# Designing a nanobody against a PadR family regulator

The target is the transcription regulator PadR N-terminal domain-containing protein, possibly one domain of it: MMRNIFMGFIRIHLLHHASEGEIFGAEMMAELRRHGYLISSGTLYPILHSLEKDGYLTRRDEVVRGKVRKYYRITEKGINALEDAKKKIQELTEEVM

The starting nanobody, numbered sequentially along its chain: QVKLEESGGGLVQAGGSLRLSCAASERIFSDYFMAWFRQAPGAEREFVAVIFWSDDDTYYADSVKGRFTISRDNAKVTVYLQMNNLKREDTAVYFCAVGRDFVPVSPNPPLLYWGQGTQVTVSS

Structure prediction before any mutation:
């Protein structure tokens, strides 16, 4: 149960940062660590791919120093999902805090 | 339930080395990690090192970078912590832990299965 809750928080973190601008994997690993989540690339990239596949993020590729870097930005569907999540977080906070 | 058995603790002089081992009772799958935490007397438990099973990614607390090395043996489902240049502040009970997907980096991380701990004492 608790793992699924924290995996949900991680997805909300990713959507939030994607709403502020384009994001990429290495940046998000560092950002999640600051929020108390140490995550490997082998775990993070499937999460980003799932968010893209489900329509919450869109991806563009760019060659940076001869290597492909995947940039993600939030979609309209992603913004709506983030706003719904924020509303539920506020309601939960008022109930349990 | 997975059971973890730590070994290799003991008394060592400052500047010395120890190697800790942690064996898991069950198979570890690719979305798992194994980690070491430690707790000094009167202190909160703190993260030391982690190895992720899928890609062998490793991470270290700043206080141990360059001195400690985490490694694993897939055949035995065993993780090791090689501790070099030990200092008095490394004195603690060292706990092995196993979990999935990510390490919650906090003093008492939920979602982990814990070993019983092994004492490391560094004398001056």
């Amino acid at each position: 149960m608790m793992r699924n809750i924290f995996m949900g928080f991680i997805r909300i973190h990713l959507l939030h940062h994607a709403s502020e601008g384009e994001i990429f994997g290495a940046e998000m690993m560092a950002e999640l660590r600051r929020h108390g989540y140490l995550i490997s690339s082998g775990t993070l990239y499937p999460i980003l791919h799932s968010l893209e596949k489900d329509g919450y993020l869109t991806r563009r590729d760019e060659v940076v120093r001869g290597k492909v870097r995947k940039y993600y930005r939030i979609t309209e569907k992603g913004i709506n999902a983030l706003e719904d999540a924020k509303k539920k977080i506020q309601e939960l906070t008022e109930e349990v805090m | 339930q997975v059971k973890l058995e730590e070994s290799g603790g003991g008394l060592v002089q400052a500047g010395g080395s120890l190697r800790l081992s942690c064996a898991a009772s069950e198979r570890i799958f690719s979305d798992y990690f194994m980690a070491w935490f430690r707790q000094a007397p009167g202190a909160e438990r703190e993260f030391v090192a982690v190895i992720f099973w899928s890609d062998d990614d490793t991470y270290y607390a700043d206080s141990v970078k360059g001195r400690f090395t985490i490694s694993r043996d897939n055949a035995k489902v065993t993780v090791y912590l090689q501790m070099n240049n030990l200092k008095r502040e490394d004195t603690a009970v060292y706990f092995c832990a196993v979990g999935r997907d990510f390490v919650p980096v906090s003093p008492n991380p939920p979602l982990l299965y814990w070993g019983q701990g092994t004492q490391v004492t560094v004398s001056s």

All structures here, and all judgments of whether a change strengthens, weakens or maintains binding, are computational predictions rather than measurements.

## CDR2 and the heart of CDR3

What happens if the nanobody's CDR2 takes the change F52I? The calculation disfavors it. F52 rests against the target's loop residues I39 and S40, and with isoleucine the model finds no reliable pose. A smaller, branched side chain probably cannot cover that stretch as a flat ring does.

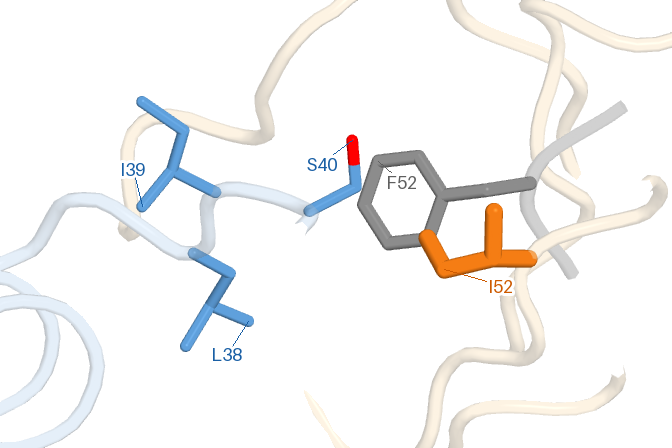
F52I beside target L38, I39 and S40, with the old side chain gray, the new one orange and target residues blue. In every panel, a dashed line is a polar contact in that particular model; the discussion ignores those that don't recur across predictions.

How does D57Y in CDR2 fare together with F102H in CDR3? This variant is disfavored too. D57 only grazes the target's S40 and S41, while F102 lies against its hydrophobic F6, M7, I10, Y37 and I39. The variant has no dependable pose, and neither change can be blamed alone.

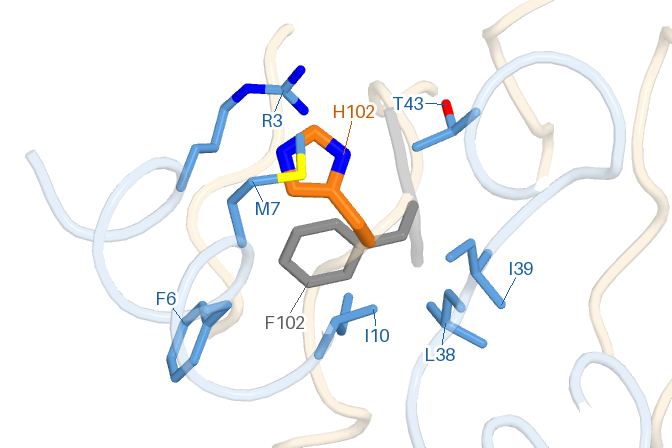
F102H with target R3, F6, M7, I10, L38, I39 and T43.

What about V103T, in CDR3? The calculation favors it, and it becomes the parent sequence, on which further changes are made. V103 packs on the target's L38 and shares a backbone hydrogen bond with it, whereas the similarly shaped but polar threonine only brushes that area.

The surrounding contacts rearrange. The nanobody's F33 gains contact with target L38 as Y59 loses it, and D55 loses its hydrogen bond to target G42. The nanobody's D101 trades a salt bridge with target R3 for a hydrogen bond from its own backbone, and also bonds to the backbone of target S40. The benefit may come from this reseating more than from threonine's own contacts.

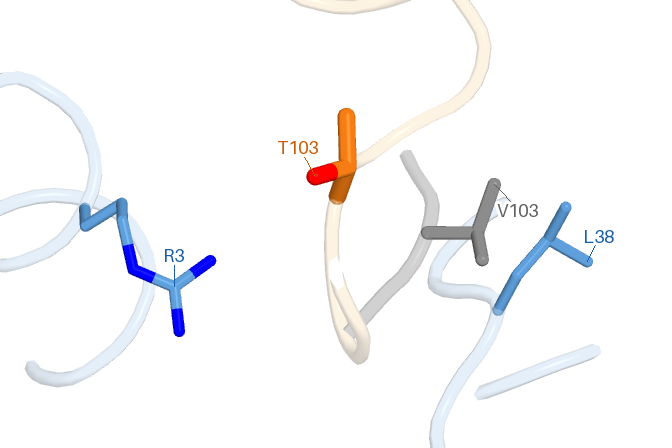
V103T with target R3 and L38.

Does CDR3 accept F102M with P104A? The pair is disfavored. In the parent sequence, F102 covers the target's hydrophobic patch and P104 touches target F6 and Y37. The variant shifts to another pose, with M102 on target I47 and A104 near target R11, L51, D54 and Y56, while the nanobody's L111 leaves target F6. Losing proline may loosen the loop, but the two effects cannot be separated.

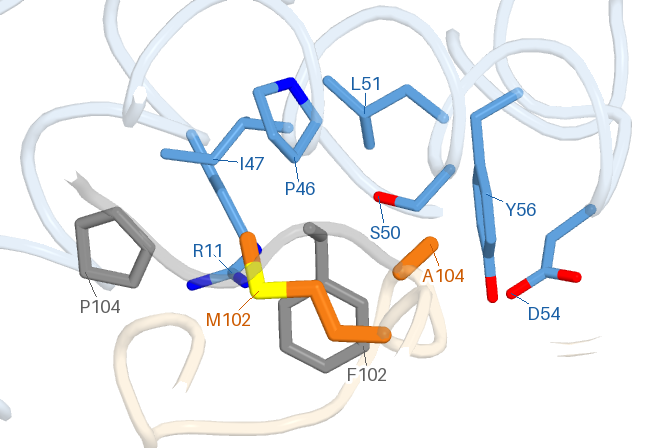
F102M and P104A with target R11, P46, I47, S50, L51, D54 and Y56, the old binder laid onto the new pose.

And F102L with L111R, both in CDR3? The calculation again prefers the parent sequence. Both original residues touch the target's F6, and no trustworthy pose emerges once they are replaced. A charged arginine may suit that aromatic neighbor poorly, though this pairing does not isolate it.

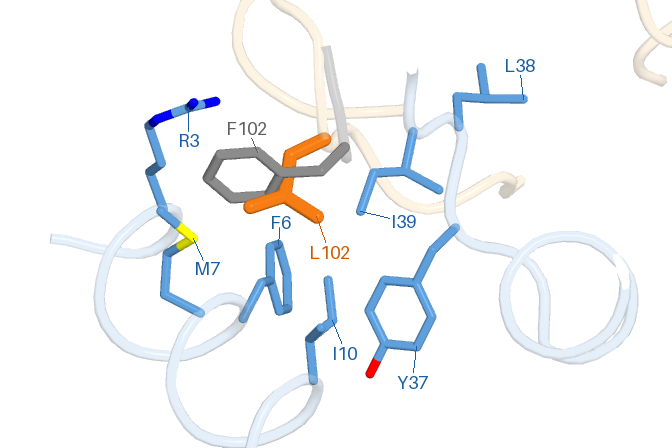
F102L with target R3, F6, M7, I10, Y37, L38 and I39.

## The charged residues of CDR3

Is a change as small as D101N tolerated? It is disfavored. The nanobody's D101 hydrogen-bonds to the target's S40 and T43, including the backbone of S40, and with asparagine the model cannot settle on a pose. Asparagine keeps the size but loses the charge and turns one acceptor into a donor, so this site probably needs the carboxylate.

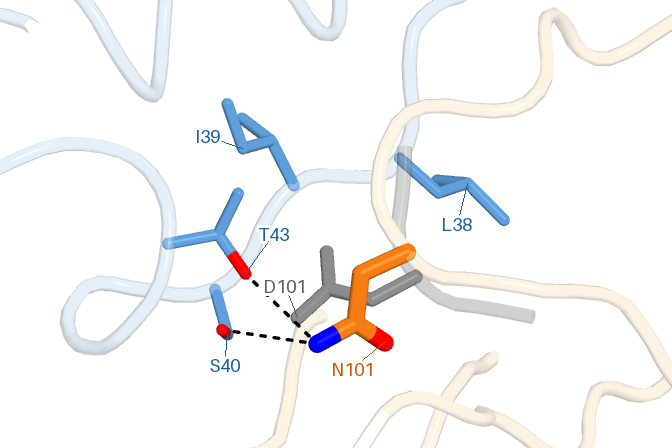
D101N with target L38, I39, S40 and T43.

What does R100T do next door? The calculation goes against it. The nanobody's R100 lies against the target's R3, and separating two positive charges might seem helpful, yet threonine leaves no convincing pose. The long side chain's packing, or its support of the loop, may outweigh the repulsion.

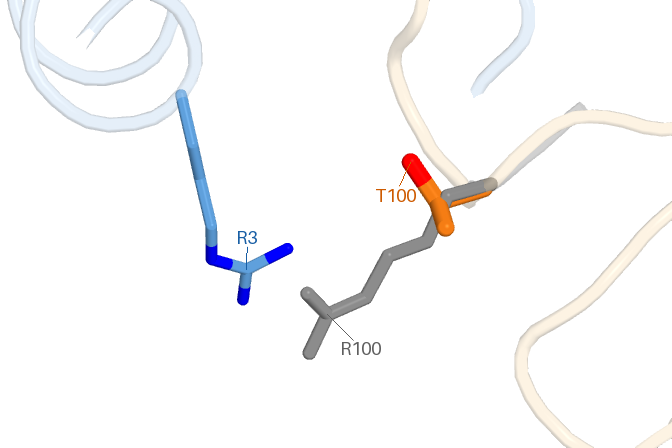
R100T beside target R3.

## Around the target's R33 and L38

Does Y59W in CDR2 make a difference? The calculation is about indifferent, so the parent sequence stays. Y59 now lies on the target's R33, and tryptophan keeps that contact while reaching target A30. A backbone hydrogen bond also appears between the nanobody's T103 and target L38. Either ring seems adequate here, and the added contacts bring no clear gain.

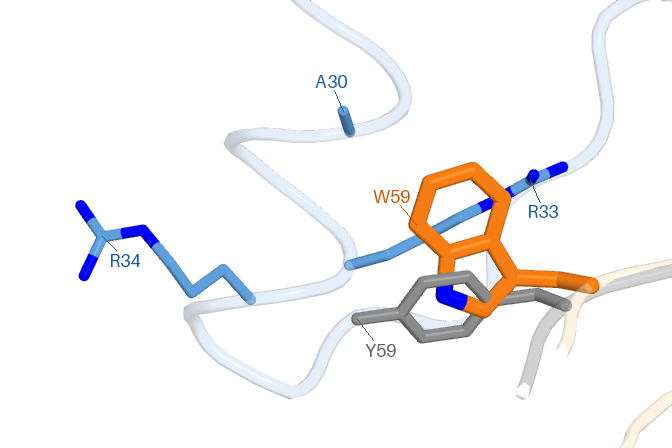
Y59W with target A30, R33 and R34.

How does F102N fare on its own? It is disfavored. Asparagine keeps the backbone bond to the target's L38, still touches its M7, I39 and T43, and hydrogen-bonds to its R3, but no longer reaches F6 or I10. The nanobody's F52 gains contact with target R33, and T103 bonds to target L38. Burying a polar amide among mostly nonpolar residues may cost more than these gains return.

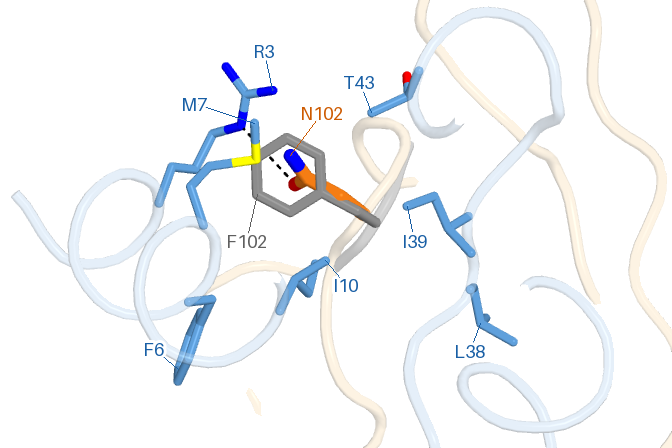
F102N with target R3, F6, M7, I10, L38, I39 and T43.

Can T103N stand in for the threonine? The calculation disfavors the swap. N103 makes a backbone hydrogen bond with the target's L38, which T103 only skims, but the nanobody's P104 loses contact with target Y37. Polarity alone is evidently not enough, and threonine's particular shape may help set the loop.

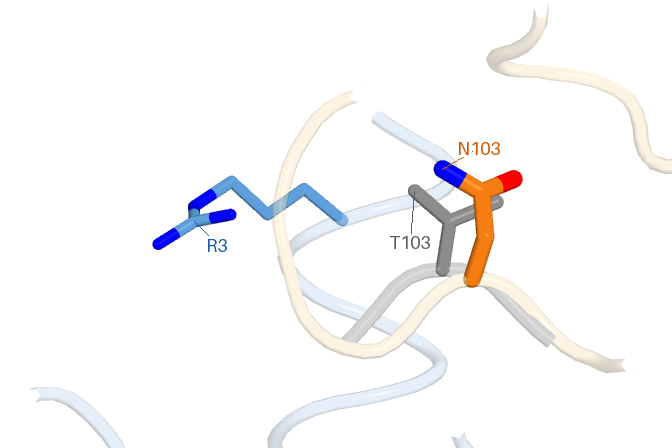
T103N beside target R3.

What if F102G removes that side chain entirely? This change is favored and joins the parent sequence. Glycine gives up all of the ring's packing on the target's R3, F6, M7, I10, I39 and T43. It keeps the backbone hydrogen bond to target L38, and the nanobody's T103 adds another.

Glycine's flexibility and lack of bulk may let the two backbones pair more comfortably. The disfavored F102N gains the same bond, however, so that bond cannot be the whole explanation. Even a side chain with many contacts can be dispensable.

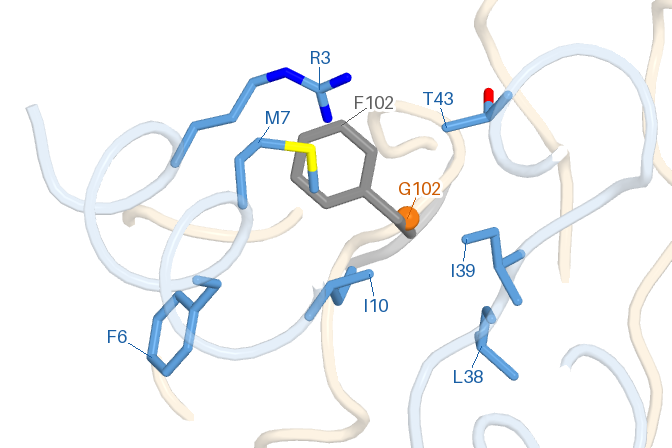
F102G with target R3, F6, M7, I10, L38, I39 and T43.

## The flanks of CDR3

Does P104M suit the new parent sequence? It is disfavored. Methionine touches the target's F6 and Y37 just as proline does, and the nanobody's L111 gains contact with target M2. These contacts do not explain the result, but proline's rigidity may help hold CDR3 in shape.

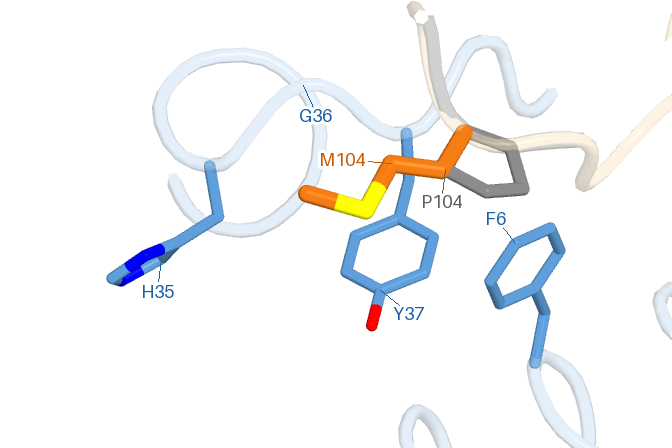
P104M with target F6, H35, G36 and Y37.

Would glycine also serve at position 100, as R100G? The calculation disfavors it. Glycine hardly reaches the target's R3 or L38, so the packing on R3 goes along with the repulsion, although L111 again picks up target M2. As with threonine, removing the long arginine appears to cost more than it relieves.

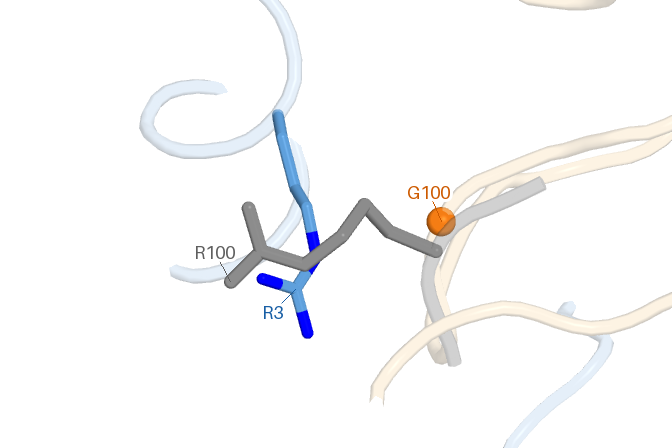
R100G beside target R3.

What comes of D56G in CDR2 with P110L in CDR3? The calculation favors the pair, and both are carried forward. Neither position holds a steady contact with the target, before or after. An indirect effect on loop shape or charge is possible, but the contacts offer no explanation and neither change can take the credit alone.

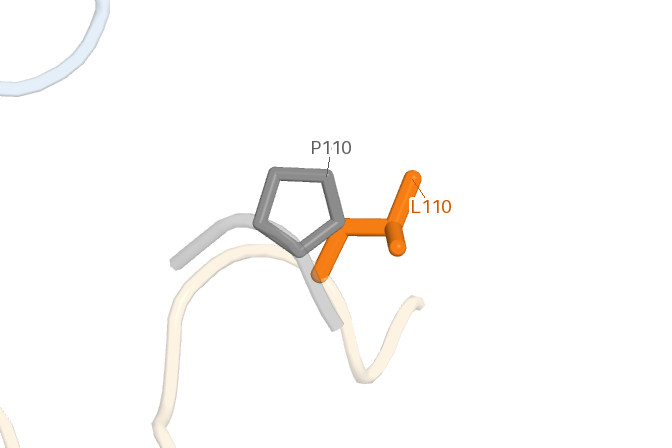
P110L, with no target residue close enough to be drawn.

How much does V105A matter in CDR3? It comes out about even and is not kept. Alanine retains both the backbone hydrogen bond to the target's G36 and the packing on its L38. This position seems to work mainly through its backbone, with a small side chain sufficient.

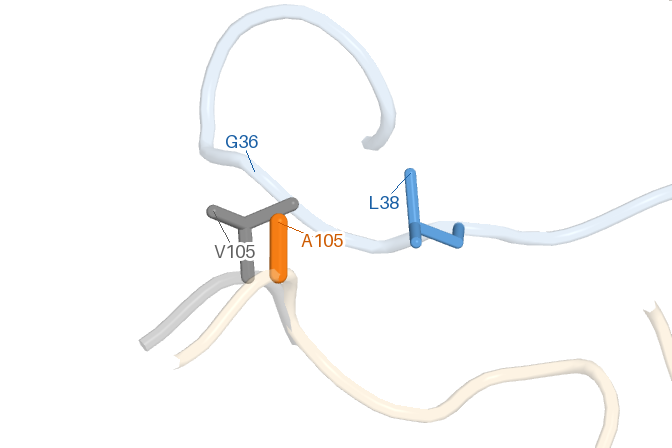
V105A with target G36 and L38.

## Charges at the interface

What follows from G102E in CDR3? It is strongly disfavored. Glutamate keeps the backbone bond to the target's L38 and forms a salt bridge with its R3, but also sits against its M7, I10 and I39. The nanobody's D101 loses its backbone bond to target R3. The salt bridge probably cannot pay for burying a charge in this greasy patch and disturbing its neighbor.

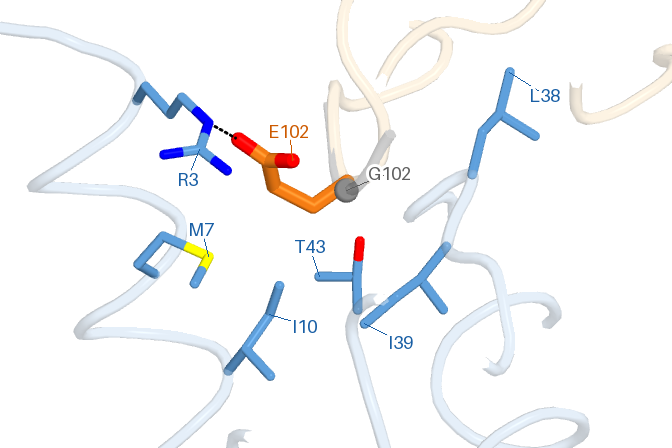
G102E with target R3, M7, I10, L38, I39 and T43.

How does CDR2 respond to D57W? The calculation disfavors it by a wide margin. In the current parent sequence, D57 forms a salt bridge with the target's R33, whereas tryptophan merely leans on that arginine. The nanobody's F52 also loses contact with target R33, and D101 stops packing on target T43. The charge pair is gone, and the bulky ring may unsettle nearby residues.

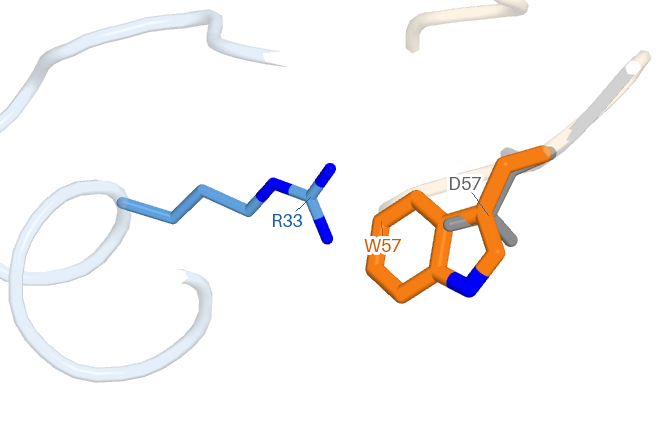
D57W beside target R33.

## Along the CDR3 loop

Does V105A behave differently when joined by P107Q? The calculation is again roughly neutral, and neither change is kept. A105 preserves the contacts with the target's G36 and L38, while position 107 has no lasting target contact as either residue. This proline appears more replaceable than P104.

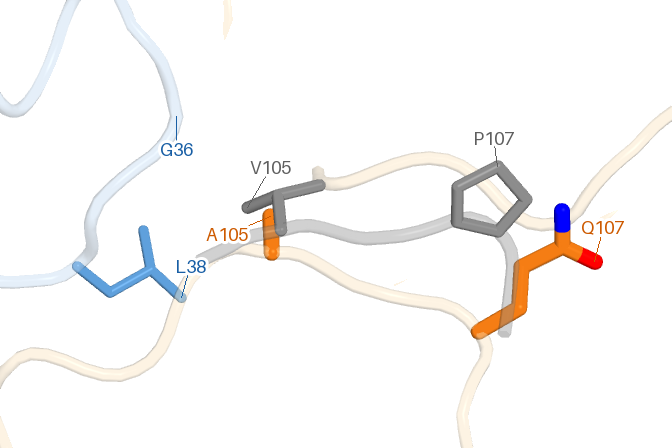
V105A and P107Q with target G36 and L38.

What about an aromatic ring at position 101, with D101F? It is heavily disfavored. The nanobody's D101 packs on the target's I39, S40 and T43 and hydrogen-bonds to the latter two. Phenylalanine's side chain cannot make such bonds, and no credible pose remains. Together with D101N, this points to a need for a small, negatively charged acceptor.

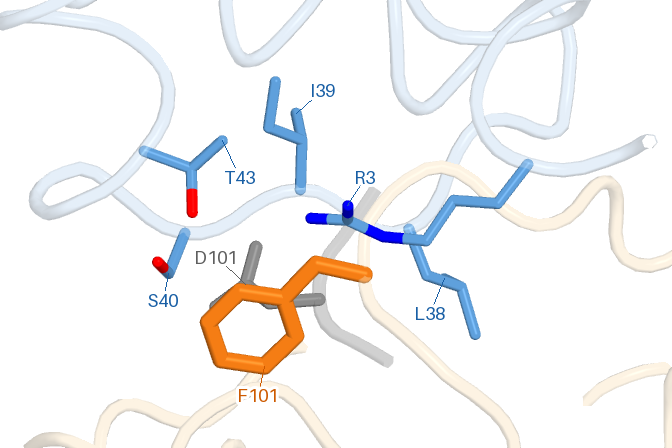
D101F with target R3, L38, I39, S40 and T43.

## What this target wants

The best design carries D56G, F102G, V103T and P110L. The calculation favors it greatly over the start, although its predicted interface is only moderately confident.

Its sequence is: QVKLEESGGGLVQAGGSLRLSCAASERIFSDYFMAWFRQAPGAEREFVAVIFWSDGDTYYADSVKGRFTISRDNAKVTVYLQMNNLKREDTAVYFCAVGRDGTPVSPNPLLLYWGQGTQVTVSS

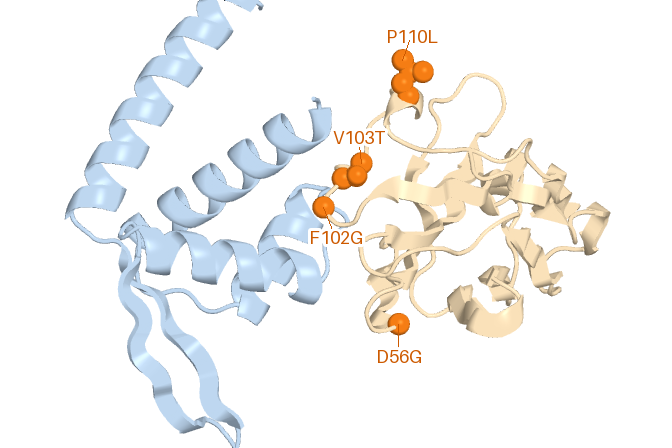
The final complex, with the target pale blue, the binder pale orange and side chains that differ from the start as orange spheres.

The predictions favor a binder that pairs its backbone with the target's loop from G36 to S40. The nanobody's G102 and T103 hydrogen-bond to target L38, and V105 to target G36. Glycine is preferred at 102 and threonine at 103, while valine or alanine serves at 105.

Around that pairing, the models place the nanobody's F33, F47, V50 and F52 against target L38, with the ring at 52 preferred to isoleucine. Rigid P104 rests on target F6 and Y37, and nonpolar L111 on target M2 and F6. Two aspartates appear especially important: D101 for the target's S40 and T43, and D57 for its R33, which either tyrosine or tryptophan at 59 can also touch.

The predictions argue against replacing either aspartate, shortening R100 just to relieve a like charge, or putting a polar or charged side chain at 102. They give little reason to add bulk simply to make more contacts.